A review of minibinder variants against a bacterial SnoaL-like domain-containing protein

Target sequence: MTVKLLLSRAVLAFAAAACLSAHAQVPVAEEPNHDKLLWSHNPILAHNKRLVYDFWREVFESGQVELADRYMKEDYIQHNPLVATGREPFKQFLAQVTPRSPIQPRVKAPLVRILAEGDMVTMVFARRLPDPRNPGQTYTTTWFDMFRIQDGQIAEHWDAATRN

Starting binder, 86 residues: SSSVNYTPEELEAALAQLERELRLYFPGITDEQLDYIMRAAREDPEFLQFALGAIEINPKLNPPDGDIDKFYRMLARAARQLARRR

Modelled complex:
């Protein structure tokens, strides 16, 4: 009995250690140098990156919904299946989910990359989420927000949201 | 604004998604808070759509975590405001 119990505990300890090792992740890491992210050899692309960055900082994060008129086309197209198309529907939604706060000198969200090509800008973020398989623990993943720029304004948006 | 219409099957799927995501992202949510949100969402498709969008966007607005009491107060306020407009 005693030897049998000791062997069972050793097997359980080994299995637990193996399970923890199997869940090790190379984390998604933010880039703290935003000047690096905003840089481009093409000044049009650098401008487009700055436009989307300032929109995120001033409107999205700070709840200054009136500033959406500066940054967004009236007929702004939204492809997220959970959010309505149009600048006015965006402003109404944002006003409900984000209290007004002072505009911060930099985007608070954990940026990984900002990419620009043609009229497109993609912001890439690190995301820390609760782990449904390991309660009390978190894991990292990424999320993406892509924008089309038209006439110096945001005209269209995509992300990976689903109805699942 | 566009109308929010769910078939019965879509409604049940959307409600199940809402409950699953609230429990996952806000593990400290109380039974009372969850019940209030789920009843409001069943009775008001516009609120249901709003709540799903708010959960999706919340990590973008409140990194590094989602404060459940702040988030609950926002949802409860929206549920009351949308119900008054009916």
């Amino acid at each position: 009995m005693t030897v049998k119990l000791l062997l069972s505990r050793a097997v359980l300890a080994f299995a637990a250690a193996a399970c923890l090792s199997a869940h090790a992740q190379v984390p998604v890491a933010e880039e703290p140098n935003h000047d690096k992210l905003l840089w481009s050899h093409n000044p049009i692309l650098a401008h487009n990156k700055r436009l989307v960055y300032d929109f995120w900082r001033e409107v999205f994060e700070s709840g200054q919904v009136e500033l959406a008129d500066r940054y967004m086309k009236e007929d702004y197209i939204q492809h997220n299946p959970l959010v309505a198309t149009g600048r006015e529907p965006f402003k109404q939604f944002l006003a409900q989910v984000t209290p007004r706060s002072p505009i911060q000198p930099r985007v608070k969200a954990p940026l990984v990359r900002i990419l620009a090509e043609g009229d497109m800008v993609t912001m890439v973020f690190a995301r820390r989420l609760p782990d449904p398989r390991n309660p009390g623990q978190t894991y990292t993943t990424t999320w993406f927000d892509m924008f089309r720029i038209q006439d110096g304004q945001i005209a269209e948006h995509w992300d990976a949201a689903t109805r699942n | 604004s566009s109308s929010v219409n769910y078939t019965p099957e879509e409604l049940e799927a959307a409600l199940a998604q809402l409950e699953r995501e609230l429990r996952l992202y806000f593990p400290g949510i109380t039974d009372e808070q969850l019940d209030y949100i789920m009843r409001a969402a069943r009775e008001d498709p516009e609120f249901l759509q709003f709540a799903l969008g708010a959960i999706e966007i919340n990590p973008k607005l409140n990194p590094p975590d989602g404060d459940i009491d702040k988030f609950y107060r926002m949802l409860a306020r929206a549920a009351r405001q949308l119900a008054r407009r009916r």

The site on this SnoaL-like protein includes a hydrophobic patch formed by Trp56, Phe60, Leu82, Phe93, Val97 and Trp143. Binder helix 3 lies against it, with binder Lys60 forming salt bridges to target Asp145 and Asp159. Binder helix 1 meets target Leu129, Pro130 and Pro132, as well as the target's last two residues, Arg163 and Asn164. Binder helix 4 sits beside target Gln96 and Val97.

All structures and binding effects here are computed, not measured, and may be mistaken. Each step is compared with the working design, the best variant up to that point.

Step 1. Valine goes in place of binder Ala78, a helix 4 residue that only grazes target Gln96. The mutation is a predicted gain for binding and is kept. Valine rests against Gln96, while new hydrogen bonds join binder Arg77 to that glutamine and binder Gln17 to the backbone of target Asn164. The two extra methyl groups probably fill a small gap beside helix 4.

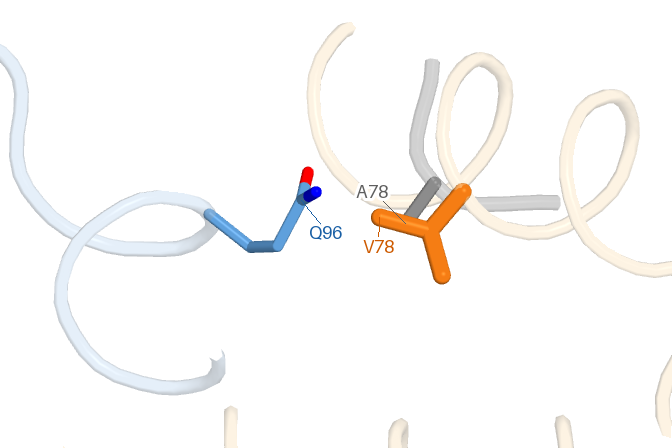
Valine in place of Ala78 near target Gln96, with the old side chain gray, the new one orange and target residues blue. Only one of the repeated predictions is pictured each time, with dashes for its possible hydrogen bonds; a bond that most other predictions lack is treated as absent in the text.

Step 2. Histidine goes in place of binder Gln17 in helix 1, which lies against target Arg163 and Asn164 and hydrogen-bonds to the latter's backbone. This appears beneficial to predicted binding and enters the working design. Histidine hydrogen-bonds to the backbone of both residues, although binder Leu24 loses contact with target Pro132. The additional bond may hold the end of the target chain more securely.

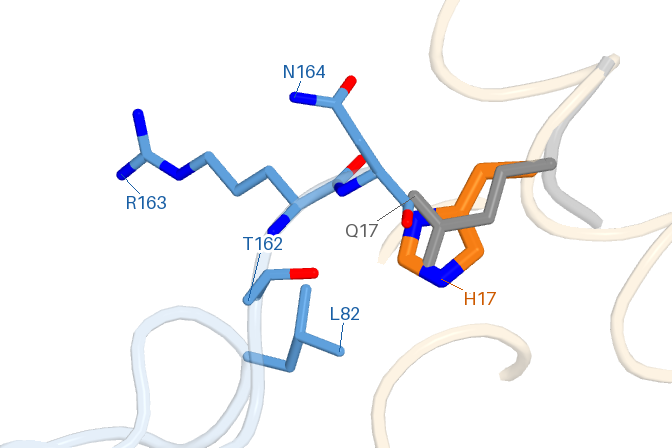
Histidine in place of Gln17, with target Leu82, Thr162, Arg163 and Asn164.

Step 3. The binder takes glutamine in place of Leu61, which rests on target Phe60 from helix 3, and glycine in place of Gln81, which brushes target Gln96 from helix 4. Predicted binding after the pair is reduced, tentatively, and neither is kept. Binder Gln61 stays on Phe60 and hydrogen-bonds to its backbone and to target Thr98. Gly81 makes no lasting contact, and binder Arg77 loses its bond to Gln96. Either burying a polar amide or loosening a helix with glycine could outweigh the new bonds.

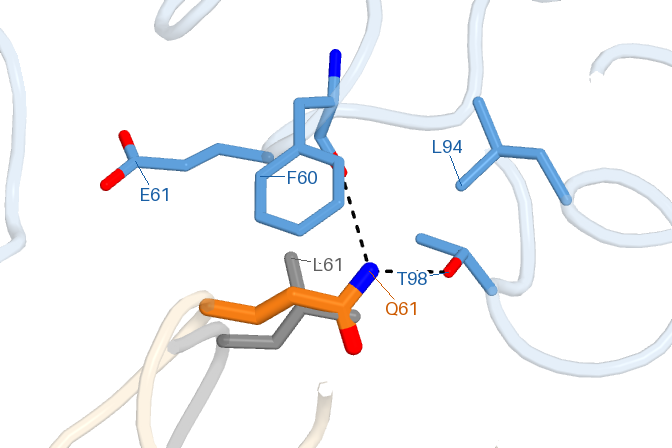
Glutamine in place of Leu61, with target Phe60, Glu61, Leu94 and Thr98.

Step 4. Binder helix 3 takes alanine in place of Ile57, which contacts target Phe60, Phe93 and Val97, and leucine in place of Pro59, which contacts target Arg127. Together they are a computed gain for binding, and both carry forward. Alanine retains only Phe93, and leucine lightly touches target Arg127 and Leu129. Binder Asn5 and Tyr6 now engage target Arg163, and binder Leu24 meets target Pro130. Meanwhile binder His17 stops packing against Arg163, and binder Glu56 leaves target Asn80 and Leu82. Two helix-friendly residues may let the binder settle differently, but neither can be credited alone.

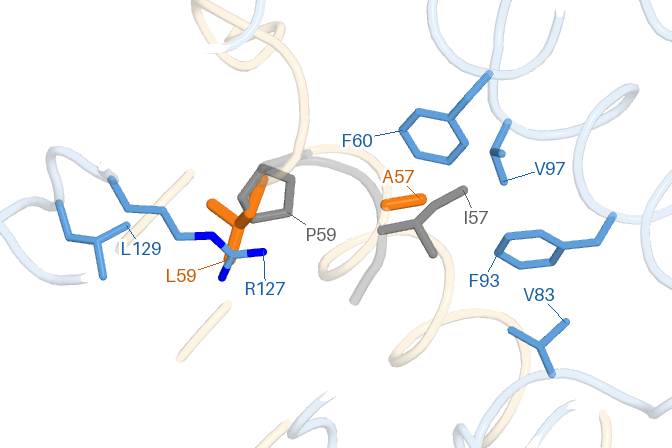
Alanine in place of Ile57 and leucine in place of Pro59, with target Phe60, Phe93, Val97, Arg127 and Leu129.

Step 5. The binder takes aspartate in place of Gln49, which lies on target Leu82 from helix 3, and tyrosine in place of Met74, which skims target Gln96 and Val97 from helix 4. The pair appears strongly detrimental to modelled binding and is dropped. Tyrosine leans on Gln96, but aspartate has no stable partner. Binder Asn5 and Tyr6 release target Arg163, and binder Asn62 loses its hydrogen bond to the backbone of target Lys108. A short, charged side chain probably suits Leu82 poorly, though the bulky tyrosine could also shift the binder.

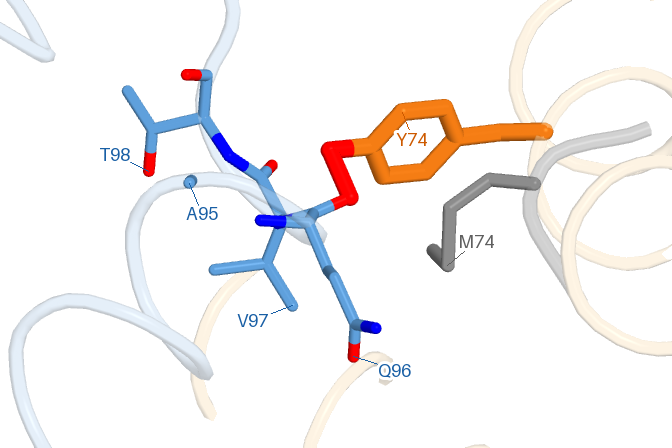
Tyrosine in place of Met74, with target Ala95, Gln96, Val97 and Thr98.

Step 6. Phenylalanine goes in place of binder Leu24, which sits against target Pro130 and Pro132 from helix 1. Computed binding after this mutation is reduced, tentatively, so leucine stays. The ring touches both prolines, but contacts elsewhere rearrange: binder Leu61 gains target Phe60, for example, while binder Asn5 and Tyr6 lose target Arg163. The larger, stiffer side chain may displace helix 1 without finding a new partner of its own.

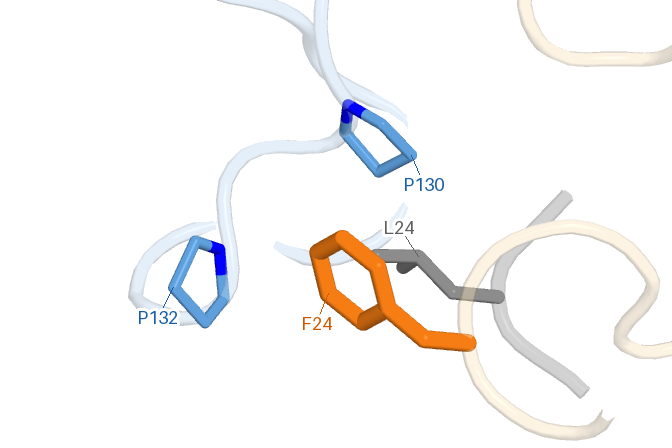
Phenylalanine in place of Leu24, with target Pro130 and Pro132.

Step 7. The binder takes lysine in place of His17, now resting on target Asn164, and glycine in place of Pro63, a loop residue with no persistent target contact. The pair is an expected gain for binding and joins the working design. Lysine keeps the Asn164 contact and hydrogen-bonds to both the backbone and side chain of target Thr162, while glycine just reaches target Arg128. Binder Leu61 gains target Phe60, Glu61 and Thr98 as binder Asn62 leaves target Lys108 and Ala109. Lysine's reach, a more flexible loop or both could be responsible.

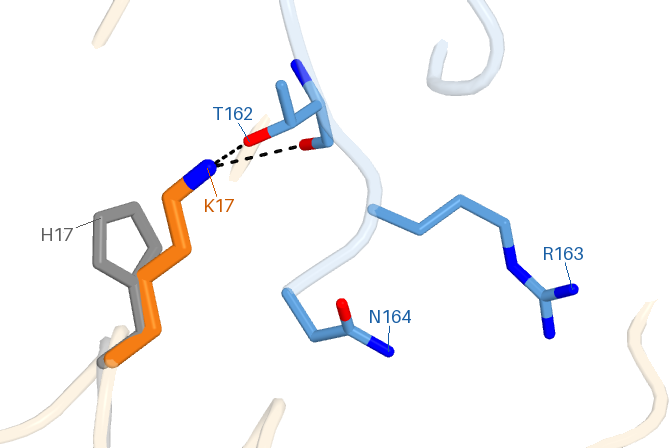
Lysine in place of His17, with target Thr162, Arg163 and Asn164.

Step 8. Glutamate goes in place of binder Tyr6, a loop residue lying against target Arg163. This appears inconsequential for predicted binding, and tyrosine stays. Glutamate forms a salt bridge with Arg163, but binder Glu10 loses its own. One acid seems simply to take over from another.

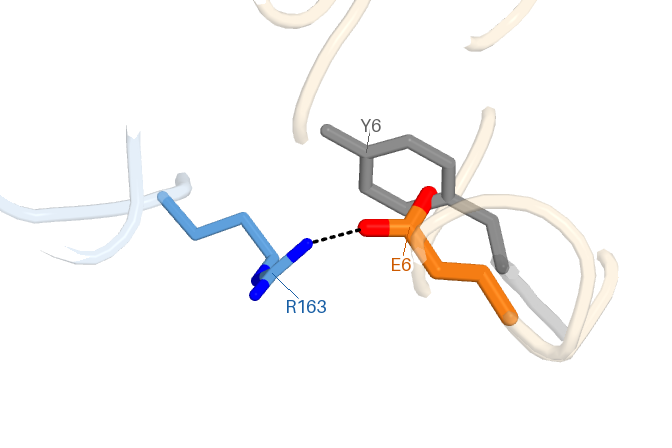
Glutamate in place of Tyr6, with target Arg163.

Step 9. Serine goes in place of binder Glu10, the helix 1 residue salt-bridged to target Arg163. Modelled binding afterward is about unchanged, tentatively, and the working design stands. Serine gives up the bridge and only brushes target Asn164. The ion pair probably contributes little, as is common where water competes for the charges.

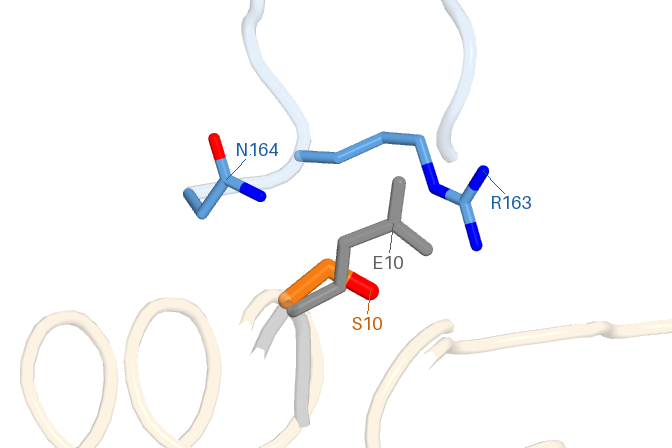
Serine in place of Glu10, with target Arg163 and Asn164.

Step 10. Binder helix 3 takes lysine in place of Gln49, which contacts target Leu82, and leucine in place of Ala54, which grazes target Phe93 and Val97. The combination is a predicted loss for binding and is set aside. Lysine keeps Leu82 and leucine presses on Val97, but binder Val78 and Gln81 both lose their hold on target Gln96. Bulk at position 54 may push helix 4 away, although an effect of the added charge cannot be excluded.

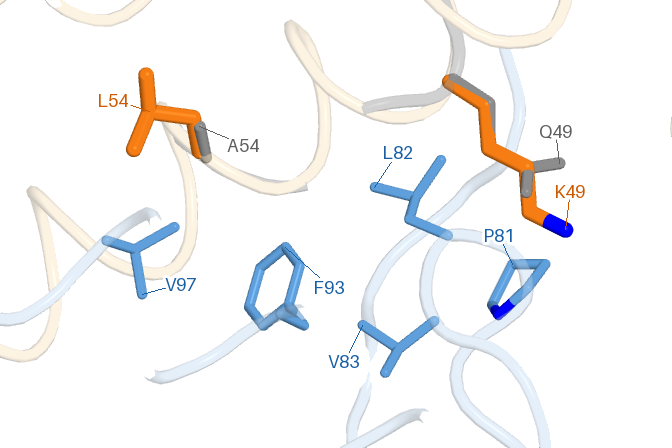
Lysine in place of Gln49 and leucine in place of Ala54, with target Pro81, Leu82, Val83, Phe93 and Val97.

Step 11. Tyrosine goes in place of binder Leu61, which nestles among target Phe60, Glu61 and Thr98. It appears detrimental to computed binding, and leucine is retained. Tyrosine reaches Glu61 and Thr98 but misses Phe60. Since the glutamine variant in step 3 also fares worse despite touching Phe60, this spot probably favors leucine's combination of shape and nonpolar character.

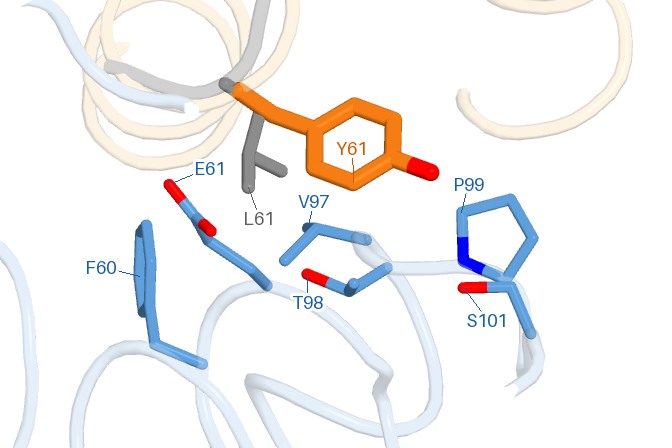
Tyrosine in place of Leu61, with target residues including Phe60, Glu61 and Thr98.

Step 12. Glutamate goes in place of binder Ala13, which touches target Asn164 from helix 1. Expected binding after the mutation is essentially unchanged, so alanine stays. Glutamate preserves the contact and adds a hydrogen bond to Asn164. That bond may only repay the cost of stripping water from the carboxylate.

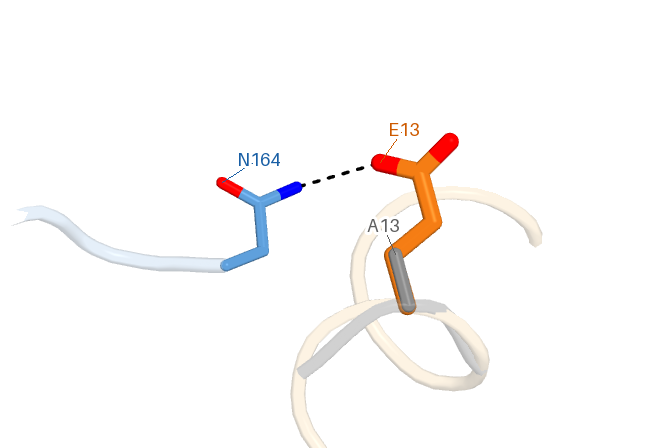
Glutamate in place of Ala13, with target Asn164.

Step 13. Aspartate goes in place of binder Tyr6, the loop residue resting on target Arg163. The mutation is predicted to be binding-neutral and is not adopted. Aspartate pairs with Arg163 while the bridge from binder Glu10 disappears. As in step 8, the arginine seems to exchange partners for no net benefit.

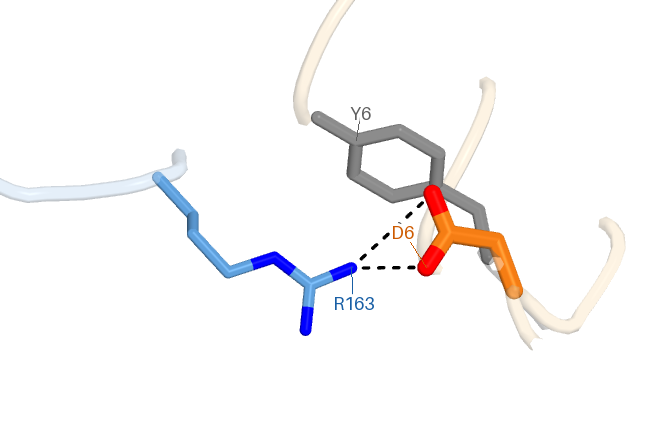
Aspartate in place of Tyr6, with target Arg163.

Step 14. Leucine goes in place of binder Tyr25, which covers target Leu129 and Pro130 from helix 1. This appears inconsequential for modelled binding, and the working design keeps tyrosine. Leucine contacts Pro130 alone, suggesting that a smaller nonpolar surface suffices here.

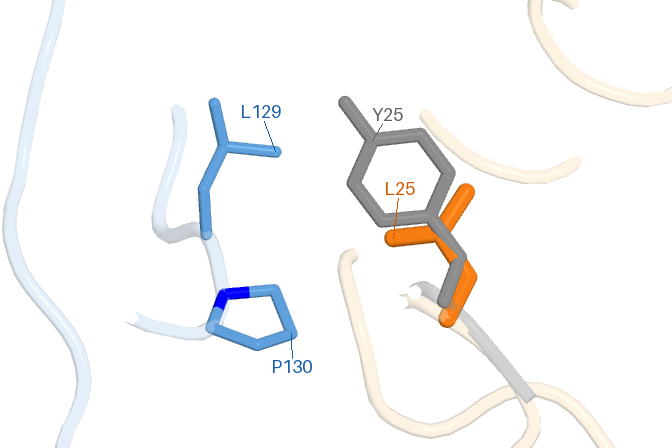
Leucine in place of Tyr25, with target Leu129 and Pro130.

Step 15. The binder takes glutamine in place of Glu10, which pairs with target Arg163, and leucine in place of Gly53, which skims target Leu82 and Phe93 from helix 3. Predicted binding after both is reduced, tentatively, and neither carries forward. Glutamine finds no regular partner, whereas leucine contacts target Leu82, Val83 and Phe93. Binder Tyr6 and Ala13 lose their packing on the target's tail, and binder Lys17 trades its bond to the side chain of target Thr162 for one to the backbone of target Asn164. Because step 9 tolerates losing the salt bridge, the likelier cause is leucine wedging the surfaces apart.

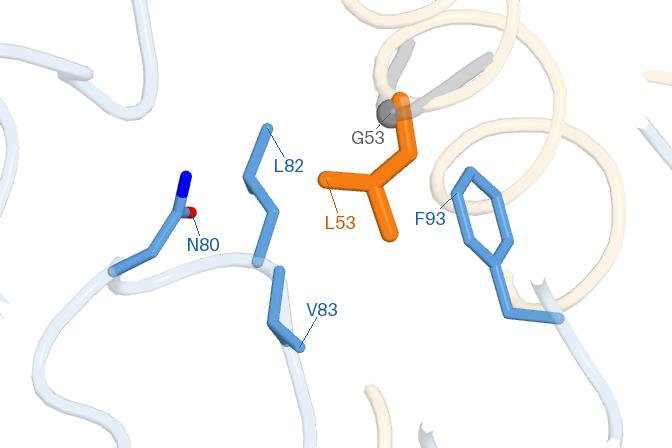
Leucine in place of Gly53, with target Asn80, Leu82, Val83 and Phe93.

Step 16. Glycine goes in place of binder Ala54, which lightly touches target Phe93 and Val97. The change is computed to be binding-neutral, and alanine remains. Glycine makes the same faint contacts. Taken with step 10, this suggests that small size matters more here than the methyl group itself.

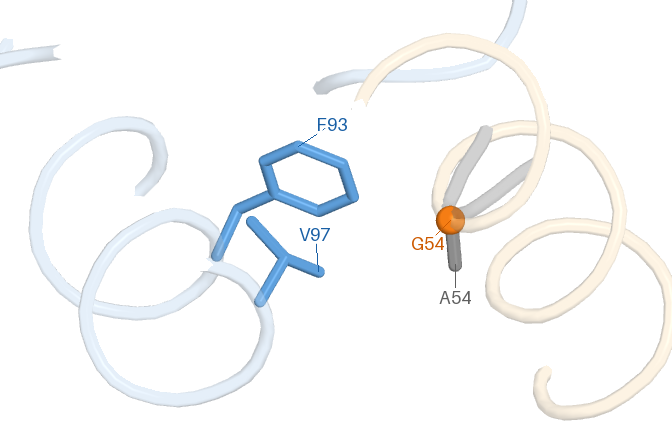
Glycine in place of Ala54, with target Phe93 and Val97.

Step 17. The binder takes threonine in place of Asn62, which brushes target Lys108 from helix 3, and leucine in place of Val78, which rests on target Gln96. The pair appears detrimental to predicted binding and is not kept. Neither new residue holds a target contact, and binder Arg77 and Gln81 lose their hydrogen bonds to Gln96, though binder Ala14 gains target Asn164. Leucine may be too long for a space that alanine underfills and valine fits, but threonine could share the blame.

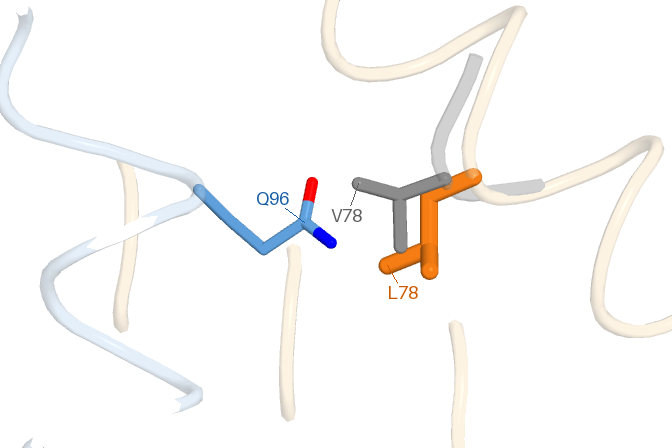
Leucine in place of Val78, with target Gln96.

The best design overall is the one from step 7: SSSVNYTPEELEAALAKLERELRLYFPGITDEQLDYIMRAAREDPEFLQFALGAIEANLKLNGPDGDIDKFYRMLARVARQLARRR

It differs from the start by Lys17, Ala57, Leu59, Gly63 and Val78. Its predicted binding is far better than the starting binder's, and its interface is modelled with confidence.

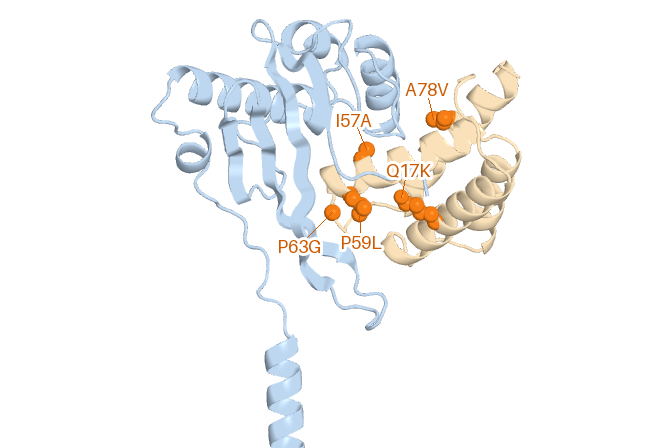
The whole final complex, with the target pale blue, the binder pale orange and side chains that differ from the start as orange spheres.

The predictions favor a binder whose helix 3 fits closely against the target's hydrophobic patch. Binder Phe50 and Ala57 cover target Phe93 and Val97, binder Gln49 and Leu52 meet target Leu82, and binder Leu61 rests on target Phe60. Salt bridges join binder Lys60 to target Asp145 and Asp159, and binder Glu56 to target Arg127. Binder positions 50, 52, 56 and 60 are never varied, so their importance is inferred from contacts alone.

Around that core, the favored binder has valine at 78, with Arg77 and Gln81 hydrogen-bonding to target Gln96. It also has leucine at 24 against the target's prolines, and a hydrogen-bond donor at 17 that reaches the backbone of the target's tail. Binder positions 6, 10, 13 and 25 tolerate the single mutations tried, with no predicted benefit from added acids at 6 or 13.

The predictions argue against phenylalanine at binder position 24 and tyrosine at 61. With less certainty, because the mutations come in pairs, they also disfavor bulk at 53, 54 or 74, charge at 49, leucine at 78, and changes that break the hydrogen bonds between helix 4 and target Gln96.